Designing a minibinder for a bacterial peroxiredoxin

The target is a bacterial thioredoxin-dependent peroxiredoxin: MSELITAASLSGKAAPDFRLADASGAPRGLADFAGTWLVLYFYPKASTPGCTREARDFTCMLPDFTAAGAAVVGVSPDSPKAIGNFTLKQDLGVALLSDPDRAVAKAYGAFGTKMMYGKAVTGIVRSTFLIGPDGTVRAVWSPVKVDGHAQAVLDELRRLAGK

The starting minibinder is: QRSDDERHERELRAYAELRVIHRRRRAILRSGDPGSPAARRRLAALERQARALMDRYPGIRDQMLDLDNE

The predicted pose of the binder on its target:
Amino acid sequence: MSELITAASLSGKAAPDFRLADASGAPRGLADFAGTWLVLYFYPKASTPGCTREARDFTCMLPDFTAAGAAVVGVSPDSPKAIGNFTLKQDLGVALLSDPDRAVAKAYGAFGTKMMYGKAVTGIVRSTFLIGPDGTVRAVWSPVKVDGHAQAVLDELRRLAGK
Amino acid sequence: QRSDDERHERELRAYAELRVIHRRRRAILRSGDPGSPAARRRLAALERQARALMDRYPGIRDQMLDLDNE
């Protein structure tokens, strides 16, 4: 039957749990955000152009997300060292977490397969989940086109949080 | 640590090459005659190049699905 969970199927459901290392190696989990909104986004690889633009867009708008009651957290298969270097080089304000076995991406349906260049290719699907204070997924974007994305997430957050 | 940094950098360069290949492929597909023998030969060459990069640098596979979003 279905071999992968679709990101869209999580809308209205409890967000899958996670506990992942940040750049320092310290564990961060879904429970750390209980009682606040959480923008949890998945991106394929630190220090690439799309991932850099996305992280910088969220960083630039972080005061607006904070004012609306949300934290912003990015997840990729990169090592803690690679996400640390990415954070420093790009002066990022968003928290980044390391998912090296892609288990959290798979649990969220941010992982897929497509025929490309005559081969089945499996990898990260750029995705964003807006998770309410009670841990329920309230909105899903998958796949994400980076242009305009951070603003679209903020607009939906404001709508759902009654702003 | 140094080996991880070197691998990461090689993967970044390989992905940069792959983005160029992907753009060239899309340009041929959007051209006036993407089914011509010349276009088909160019597409086949680009496909070989992309597959070679994926084989040599398997870590770039995480980024592959994102190419169509750019």
């Amino acid at each position: 039957m279905s071999e992968l969970i679709t990101a869209a199927s999580l809308s209205g459901k409890a967000a899958p749990d996670f506990r992942l290392a940040d750049a320092s190696g310290a564990p961060r989990g879904l429970a750390d955000f209980a009682g606040t909104w959480l923008v949890l986004y998945f991106y394929p690889k630190a220090s690439t152009p799309g991932c850099t633009r996305e992280a910088r867009d969220f960083t630039c708008m972080l005061p607006d997300f904070t004012a609306a009651g949300a934290a912003v957290v990015g997840v990729s298969p990169d090592s803690p060292k690679a996400i640390g270097n990415f954070t420093l080089k790009q002066d990022l304000g968003v928290a980044l977490l390391s998912d090296p076995d892609r288990a959290v991406a798979k649990a969220y349906g941010a992982f897929g397969t497509k025929m490309m260049y005559g081969k089945a290719v499996t990898g990260i699907v750029r995705s964003t989940f807006l998770i309410g204070p009670d841990g329920t997924v309230r909105a899903v974007w998958s796949p994400v086109k980076v242009d305009g994305h951070a603003q679209a997430v903020l607009d939906e957050l404001r709508r759902l949080a009654g702003k | 640590q140094r080996s991880d940094d070197e691998r990461h950098e090689r993967e970044l360069r390989a992905y940069a090459e792959l983005r160029v290949i992907h753009r060239r492929r899309r340009a041929i597909l959007r051209s006036g005659d993407p089914g011509s023998p010349a276009a088909r030969r160019r597409l086949a060459a680009l496909e070989r190049q992309a597959r070679a990069l994926m084989d040599r640098y398997p870590g770039i596979r995480d980024q592959m699905l994102d190419l169509d979003n750019e």

None of these binders has been made or assayed, and all structures and effects on binding are predictions.

What happens with D5Y+L46M, where the binder's D5 in helix 1 forms a salt bridge with target K81, and its L46 in helix 2 grazes target Y117? Predicted binding is about the same, so the starting design remains the template, the best design so far and the basis for the next step. Y5 finds no lasting partner, and M46 stays as peripheral as the leucine. The bridge to K81 appears dispensable.

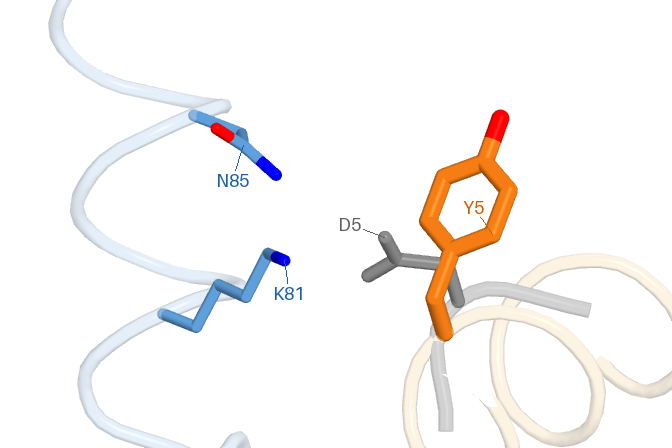
D5Y is shown near target K81 and N85, with the old side chain gray, the new one orange and target residues blue. Dashes in these pictures mark polar contacts in a single prediction; the text goes by what most predictions agree on, which may be fewer bonds.

How does R51K+D66L fare, given that R51 in helix 2 lies against target Y117 and K119, while D66 in helix 3 touches target P44 and pairs with target R126? The variant is far less likely to bind, by the model, and cannot be placed reliably on the target. Leucine cannot replace aspartate's attraction to the arginine, which is a plausible cause, but the step does not separate the two substitutions.

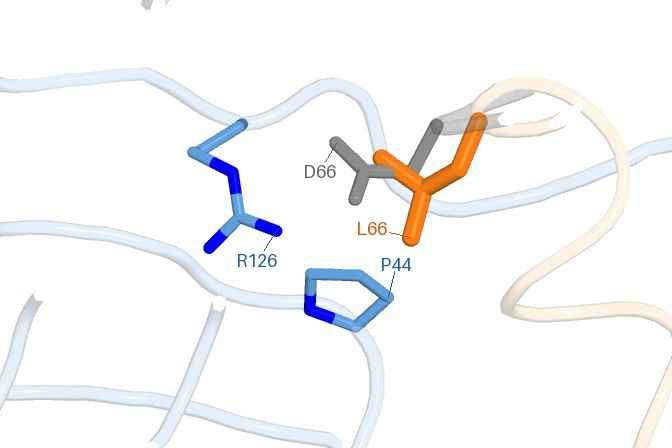
D66L is shown with target P44 and R126.

What does L12F do in helix 1, where the leucine rests against target K45 and S47? It leaves predicted binding essentially unchanged and is not kept. The ring touches target K45 and T48, while binder H8 and E11 stop packing against K45 and binder D5 loses its salt bridge. The larger side chain seems merely to trade some contacts for others.

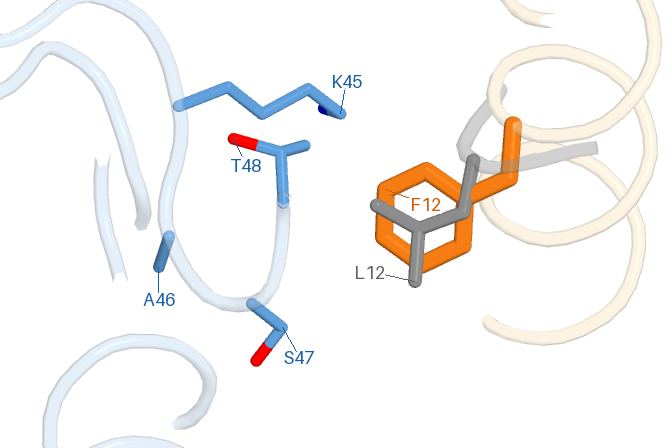
L12F is shown with target K45, A46, S47 and T48.

What about E11D, which shortens a helix 1 glutamate that both leans on target K45 and forms a salt bridge with it? The score puts it about level with the template, which stays. Aspartate keeps the bridge without the packing, suggesting that the extra length contributes little.

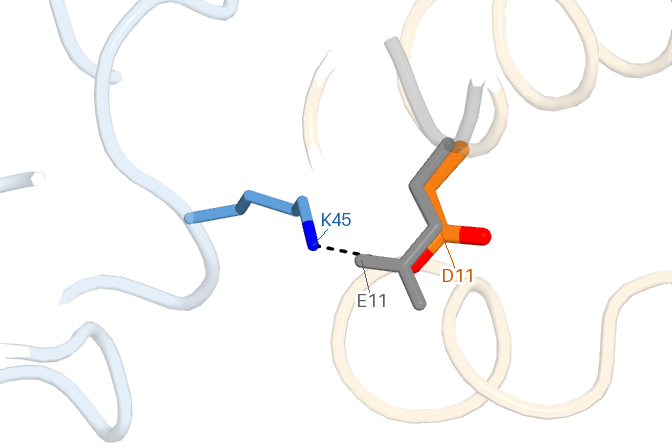
E11D is shown with target K45.

What follows from D62F in helix 3, where the aspartate pairs with target R102, touches target I124 and shares a backbone hydrogen bond with it? This substitution is predicted to boost binding and enters the template. F62 gives up those interactions and lies against R102 instead. Elsewhere, binder M54 gains contact with target Y117 and K119, and binder R61 with target V121, while some packing at target P44 and K45 is lost. An aromatic ring suits arginine's flat charged group and carbon chain, though the benefit may also come from the new contacts nearby.

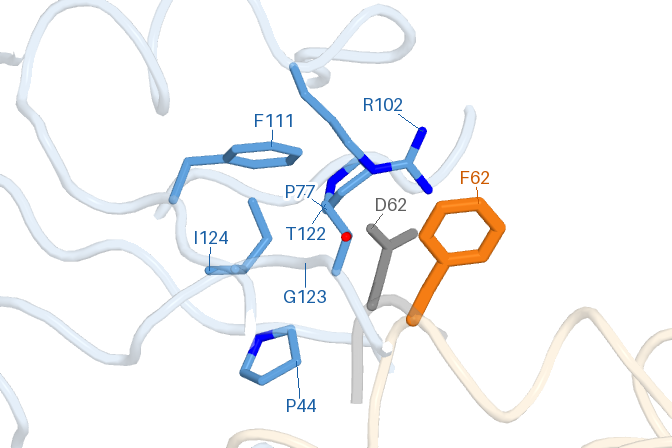
D62F is shown with target residues including R102, T122 and I124.

How does E70N affect the binder's tail, where the glutamate only brushes target G50? The design is predicted to bind more tightly, so the template now carries D62F+E70N. N70 hydrogen-bonds to the backbone of target V144 and V146 and nestles against V146. An amide can both donate and accept hydrogen bonds, which probably helps it fasten the tail to this exposed backbone.

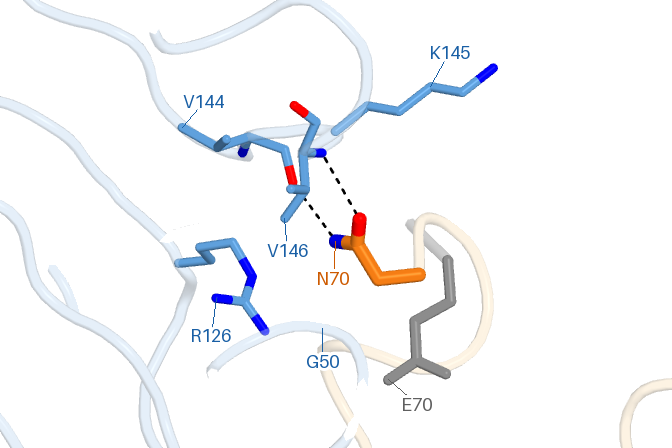
E70N is shown with target residues including G50, V144 and V146.

What is the effect of L67Q, at a helix 3 leucine that sits against target M116? It is predicted to diminish binding greatly. Q67 makes no stable contact, and the tail rearranges: binder D68 leaves target K114 for target R53 and the V146 backbone, while binder N70 loses its hydrogen bonds. The nonpolar contact between leucine and methionine likely helps hold this end of the binder in position.

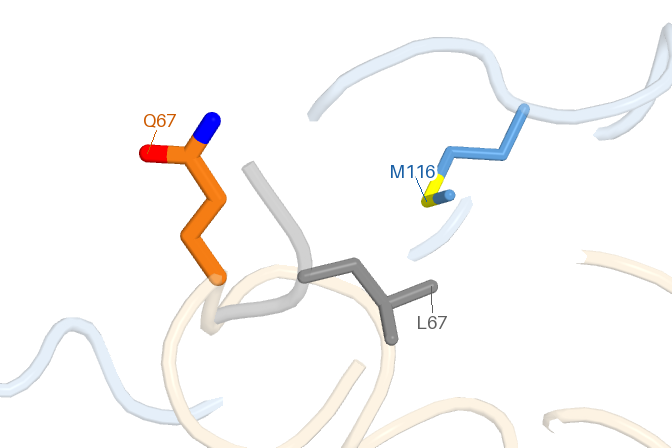
L67Q is shown with target M116.

Where does D66E+N70W lead, with D66 engaging target P44 and R126, and N70 holding the backbone of target V144 and V146? The result is far inferior by the score. E66 keeps the salt bridge but leaves P44, and W70 has no settled partner. Binder F62 also separates from target R102, among other losses. Either the longer acid or the missing amide could be responsible, and preserving the charge pair is not enough to rescue the combination.

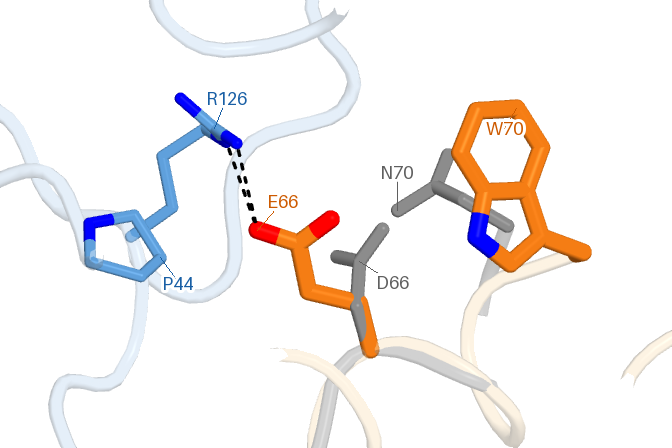
N70W and D66E are shown with target P44 and R126, with the old binder laid onto the new pose.

What comes of M64S, where the helix 3 methionine reaches target M116, Y117 and V121? The variant is predicted to bind more weakly. Serine retains only V121, and although binder M54 and L65 now touch that valine too, they do not make up the difference. Serine is probably too small and polar to fill this hydrophobic patch.

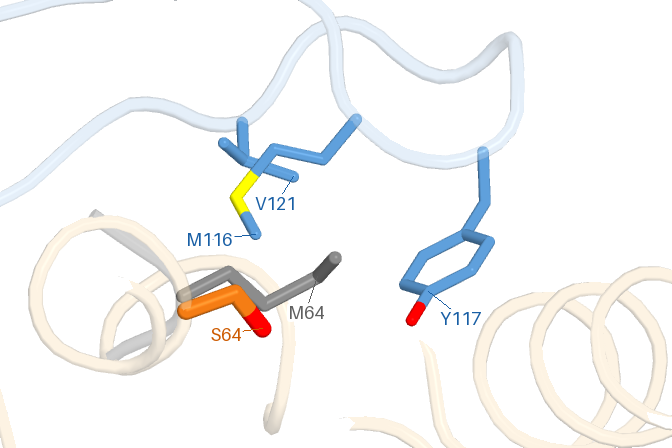
M64S is shown with target M116, Y117 and V121.

How does the design respond to L12K+M54A, when L12 touches target K45 and M54 in helix 2 lies against target Y117 and K119? By the model, it becomes much less likely to bind, and no dependable arrangement of the complex emerges. The new lysine may repel K45, and alanine may leave a gap beside Y117, but neither effect is isolated.

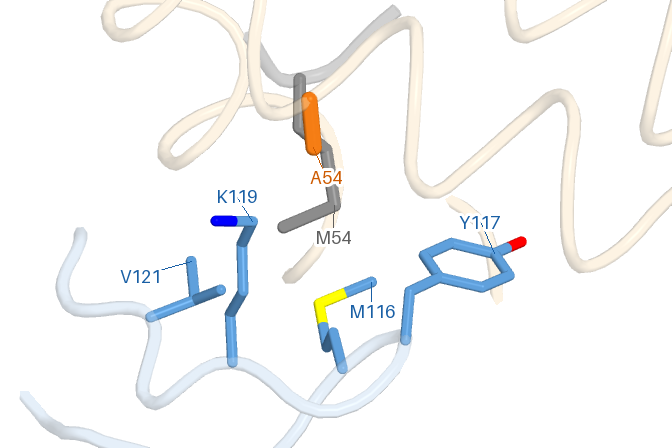
M54A is shown with target M116, Y117, K119 and V121.

What does M64E do at the methionine that spans target M116, Y117 and V121? Binding is predicted to diminish sharply. Glutamate still reaches M116 and V121 but not Y117. Binder H22 also loses its packing with Y117, and the tail loses links to target K114 and V144. Like serine, glutamate lacks methionine's nonpolar character, and placing a charge among hydrophobic residues may explain its greater cost.

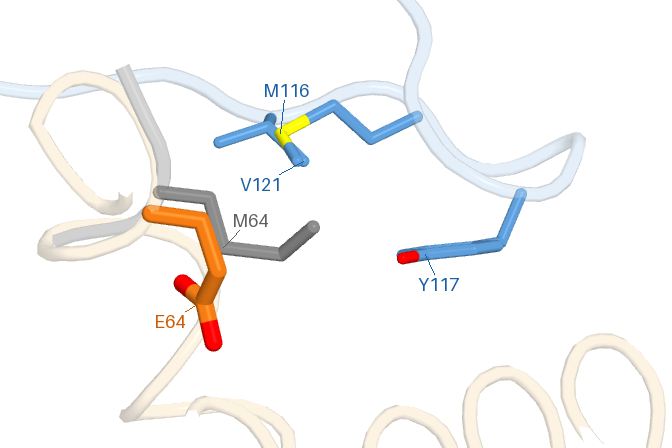
M64E is shown with target M116, Y117 and V121.

What about Q63E, which puts an acid where a helix 3 glutamine touches target K45? By the score, it is far inferior to the template. E63 does form a salt bridge with K45, and binder N69 gains hydrogen bonds to the target backbone. However, binder H22 loses packing with target Y117, binder D68 its bridge to target K114, and binder N70 its bond to target V144. Those losses may outweigh the attractive new charge pair.

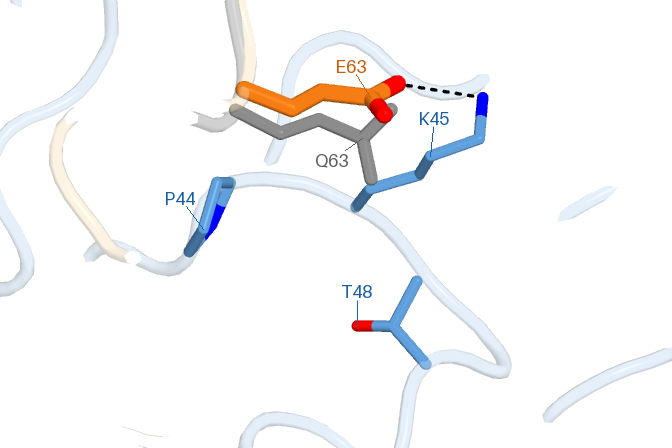
Q63E is shown with target P44, K45 and T48.

How does E47W+Q63W fare, with E47 in helix 2 resting on target Y117 and Q63 on target K45? The model finds it more likely to bind, and both substitutions join the template. W47 keeps the Y117 contact, while W63 touches K45 and extends to target T48. Binder D5 loses its salt bridge, and binder R51 its packing with Y117. The broad rings plausibly cover more target surface, although neither can be credited alone.

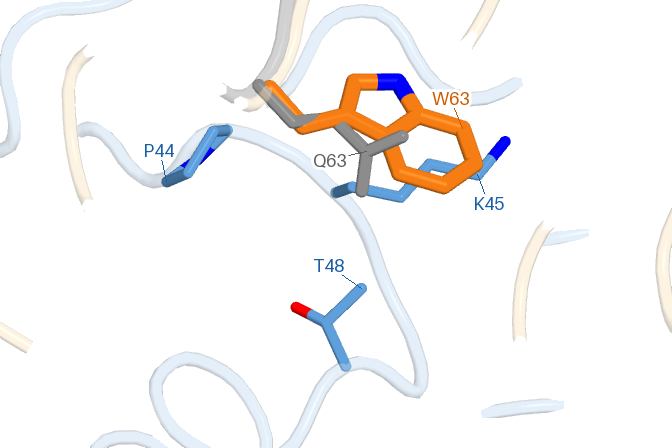
Q63W is shown with target P44, K45 and T48.

What happens with L65K, where the helix 3 leucine lies over target strand residues G112, K114 and G123? The design is predicted to bind much more weakly. Lysine keeps these contacts and adds target V121 and T122, but brings its positive charge close to K114. Repulsion and the cost of shielding a charge from water probably exceed any benefit from the wider contact.

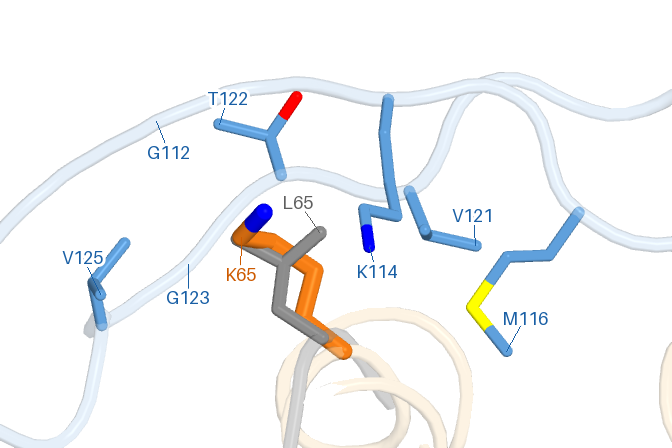
L65K is shown with target residues including G112, K114, V121, T122 and G123.

What is the effect of L12T+R25Y in helix 1, where L12 now touches target S47 and R25 lies along target Y117? The pair is predicted to diminish binding severely, leaving the binder's position uncertain. Threonine offers less nonpolar surface and tyrosine may fit poorly beside Y117, but there are no reliable contacts to support either explanation.

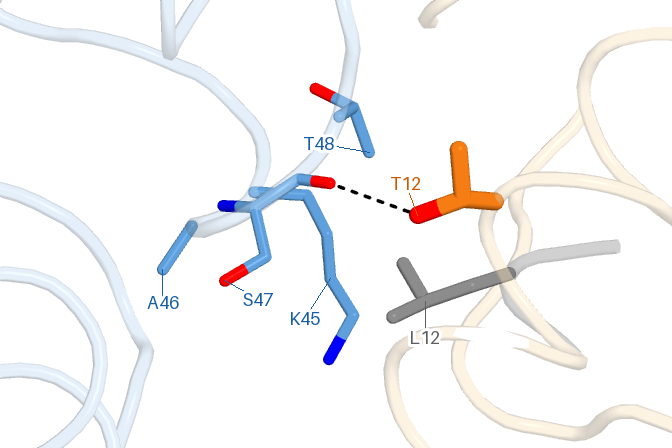
L12T is shown with target K45, A46, S47 and T48.

What follows from F62D+N70E, which restores the starting residues where F62 meets target R102 and N70 bonds to target V144 and V146? This version is far inferior by the score, and the binder shifts on the target. D62 regains its salt bridge with R102 and its backbone bond with target I124, but E70 only skims target P49 and G50, and binder H22 lets go of target Y117. The result agrees with the earlier steps that favored F62 and N70 separately.

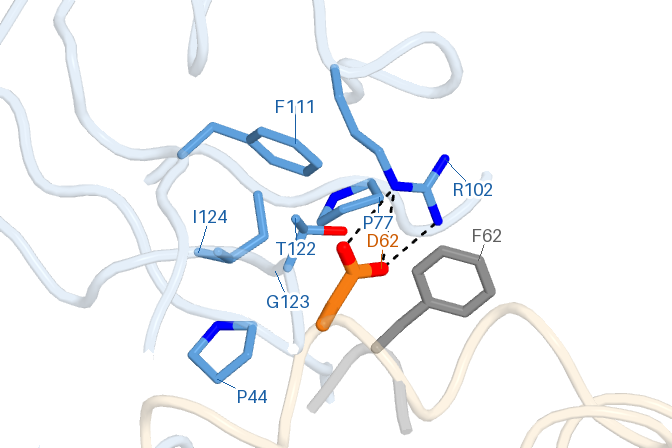
F62D is shown with target residues including P77, R102 and I124.

How does R19I+H22F turn out in helix 1, with R19 touching target P49 and H22 both contacting and hydrogen-bonding to target Y117? The model rates it far less likely to bind and gives no trustworthy placement. Phenylalanine cannot make histidine's side-chain hydrogen bond, and isoleucine lacks arginine's reach, so either or both may contribute.

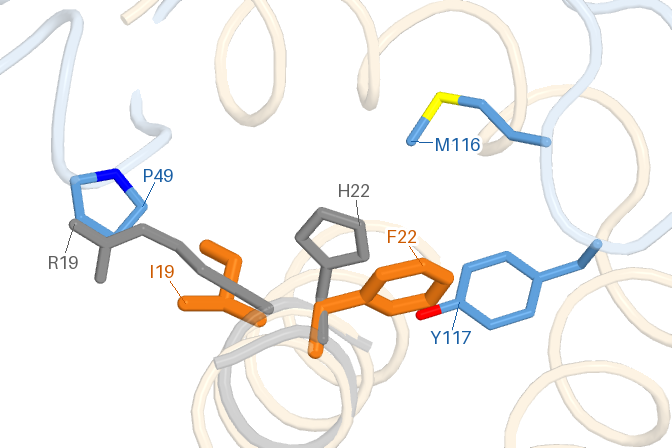
H22F and R19I are shown with target P49, M116 and Y117, with the variant laid onto the earlier design's pose.

The best design overall carries E47W+D62F+Q63W+E70N and is predicted to bind much more tightly than the start: QRSDDERHERELRAYAELRVIHRRRRAILRSGDPGSPAARRRLAALWRQARALMDRYPGIRFWMLDLDNN

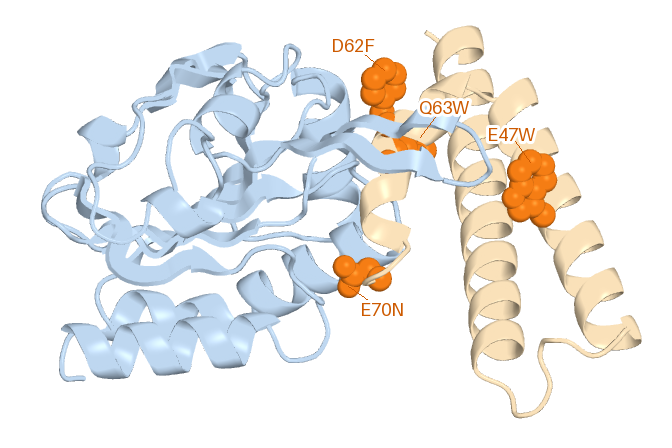
The final complex is shown with the target pale blue, the binder pale orange and the side chains that differ from the start as orange spheres.

What does this target want from a binder? The predictions favor a largely nonpolar face on helix 3, with M64 and L67 against target M116 and L65 over target G112 and G123. They also favor an aromatic residue at 62 beside target R102, tryptophans at 47 and 63 taken together, and asparagine at 70 to bond with the backbone of target V144 and V146. In the best design, binder H22, R25, W47, A50 and M54 surround target Y117, while binder D66 and D68 pair with target R126 and K114. These look worth preserving, though none is tested alone. Binder positions 5 and 11 appear more tolerant.

The predictions disfavor polar or charged replacements in the hydrophobic group at 64, 65 and 67, as well as an acid at 63. An added salt bridge or a wider contact is no guarantee of better predicted binding, especially when it disturbs the hold on target Y117, loosens the binder's tail or brings like charges together.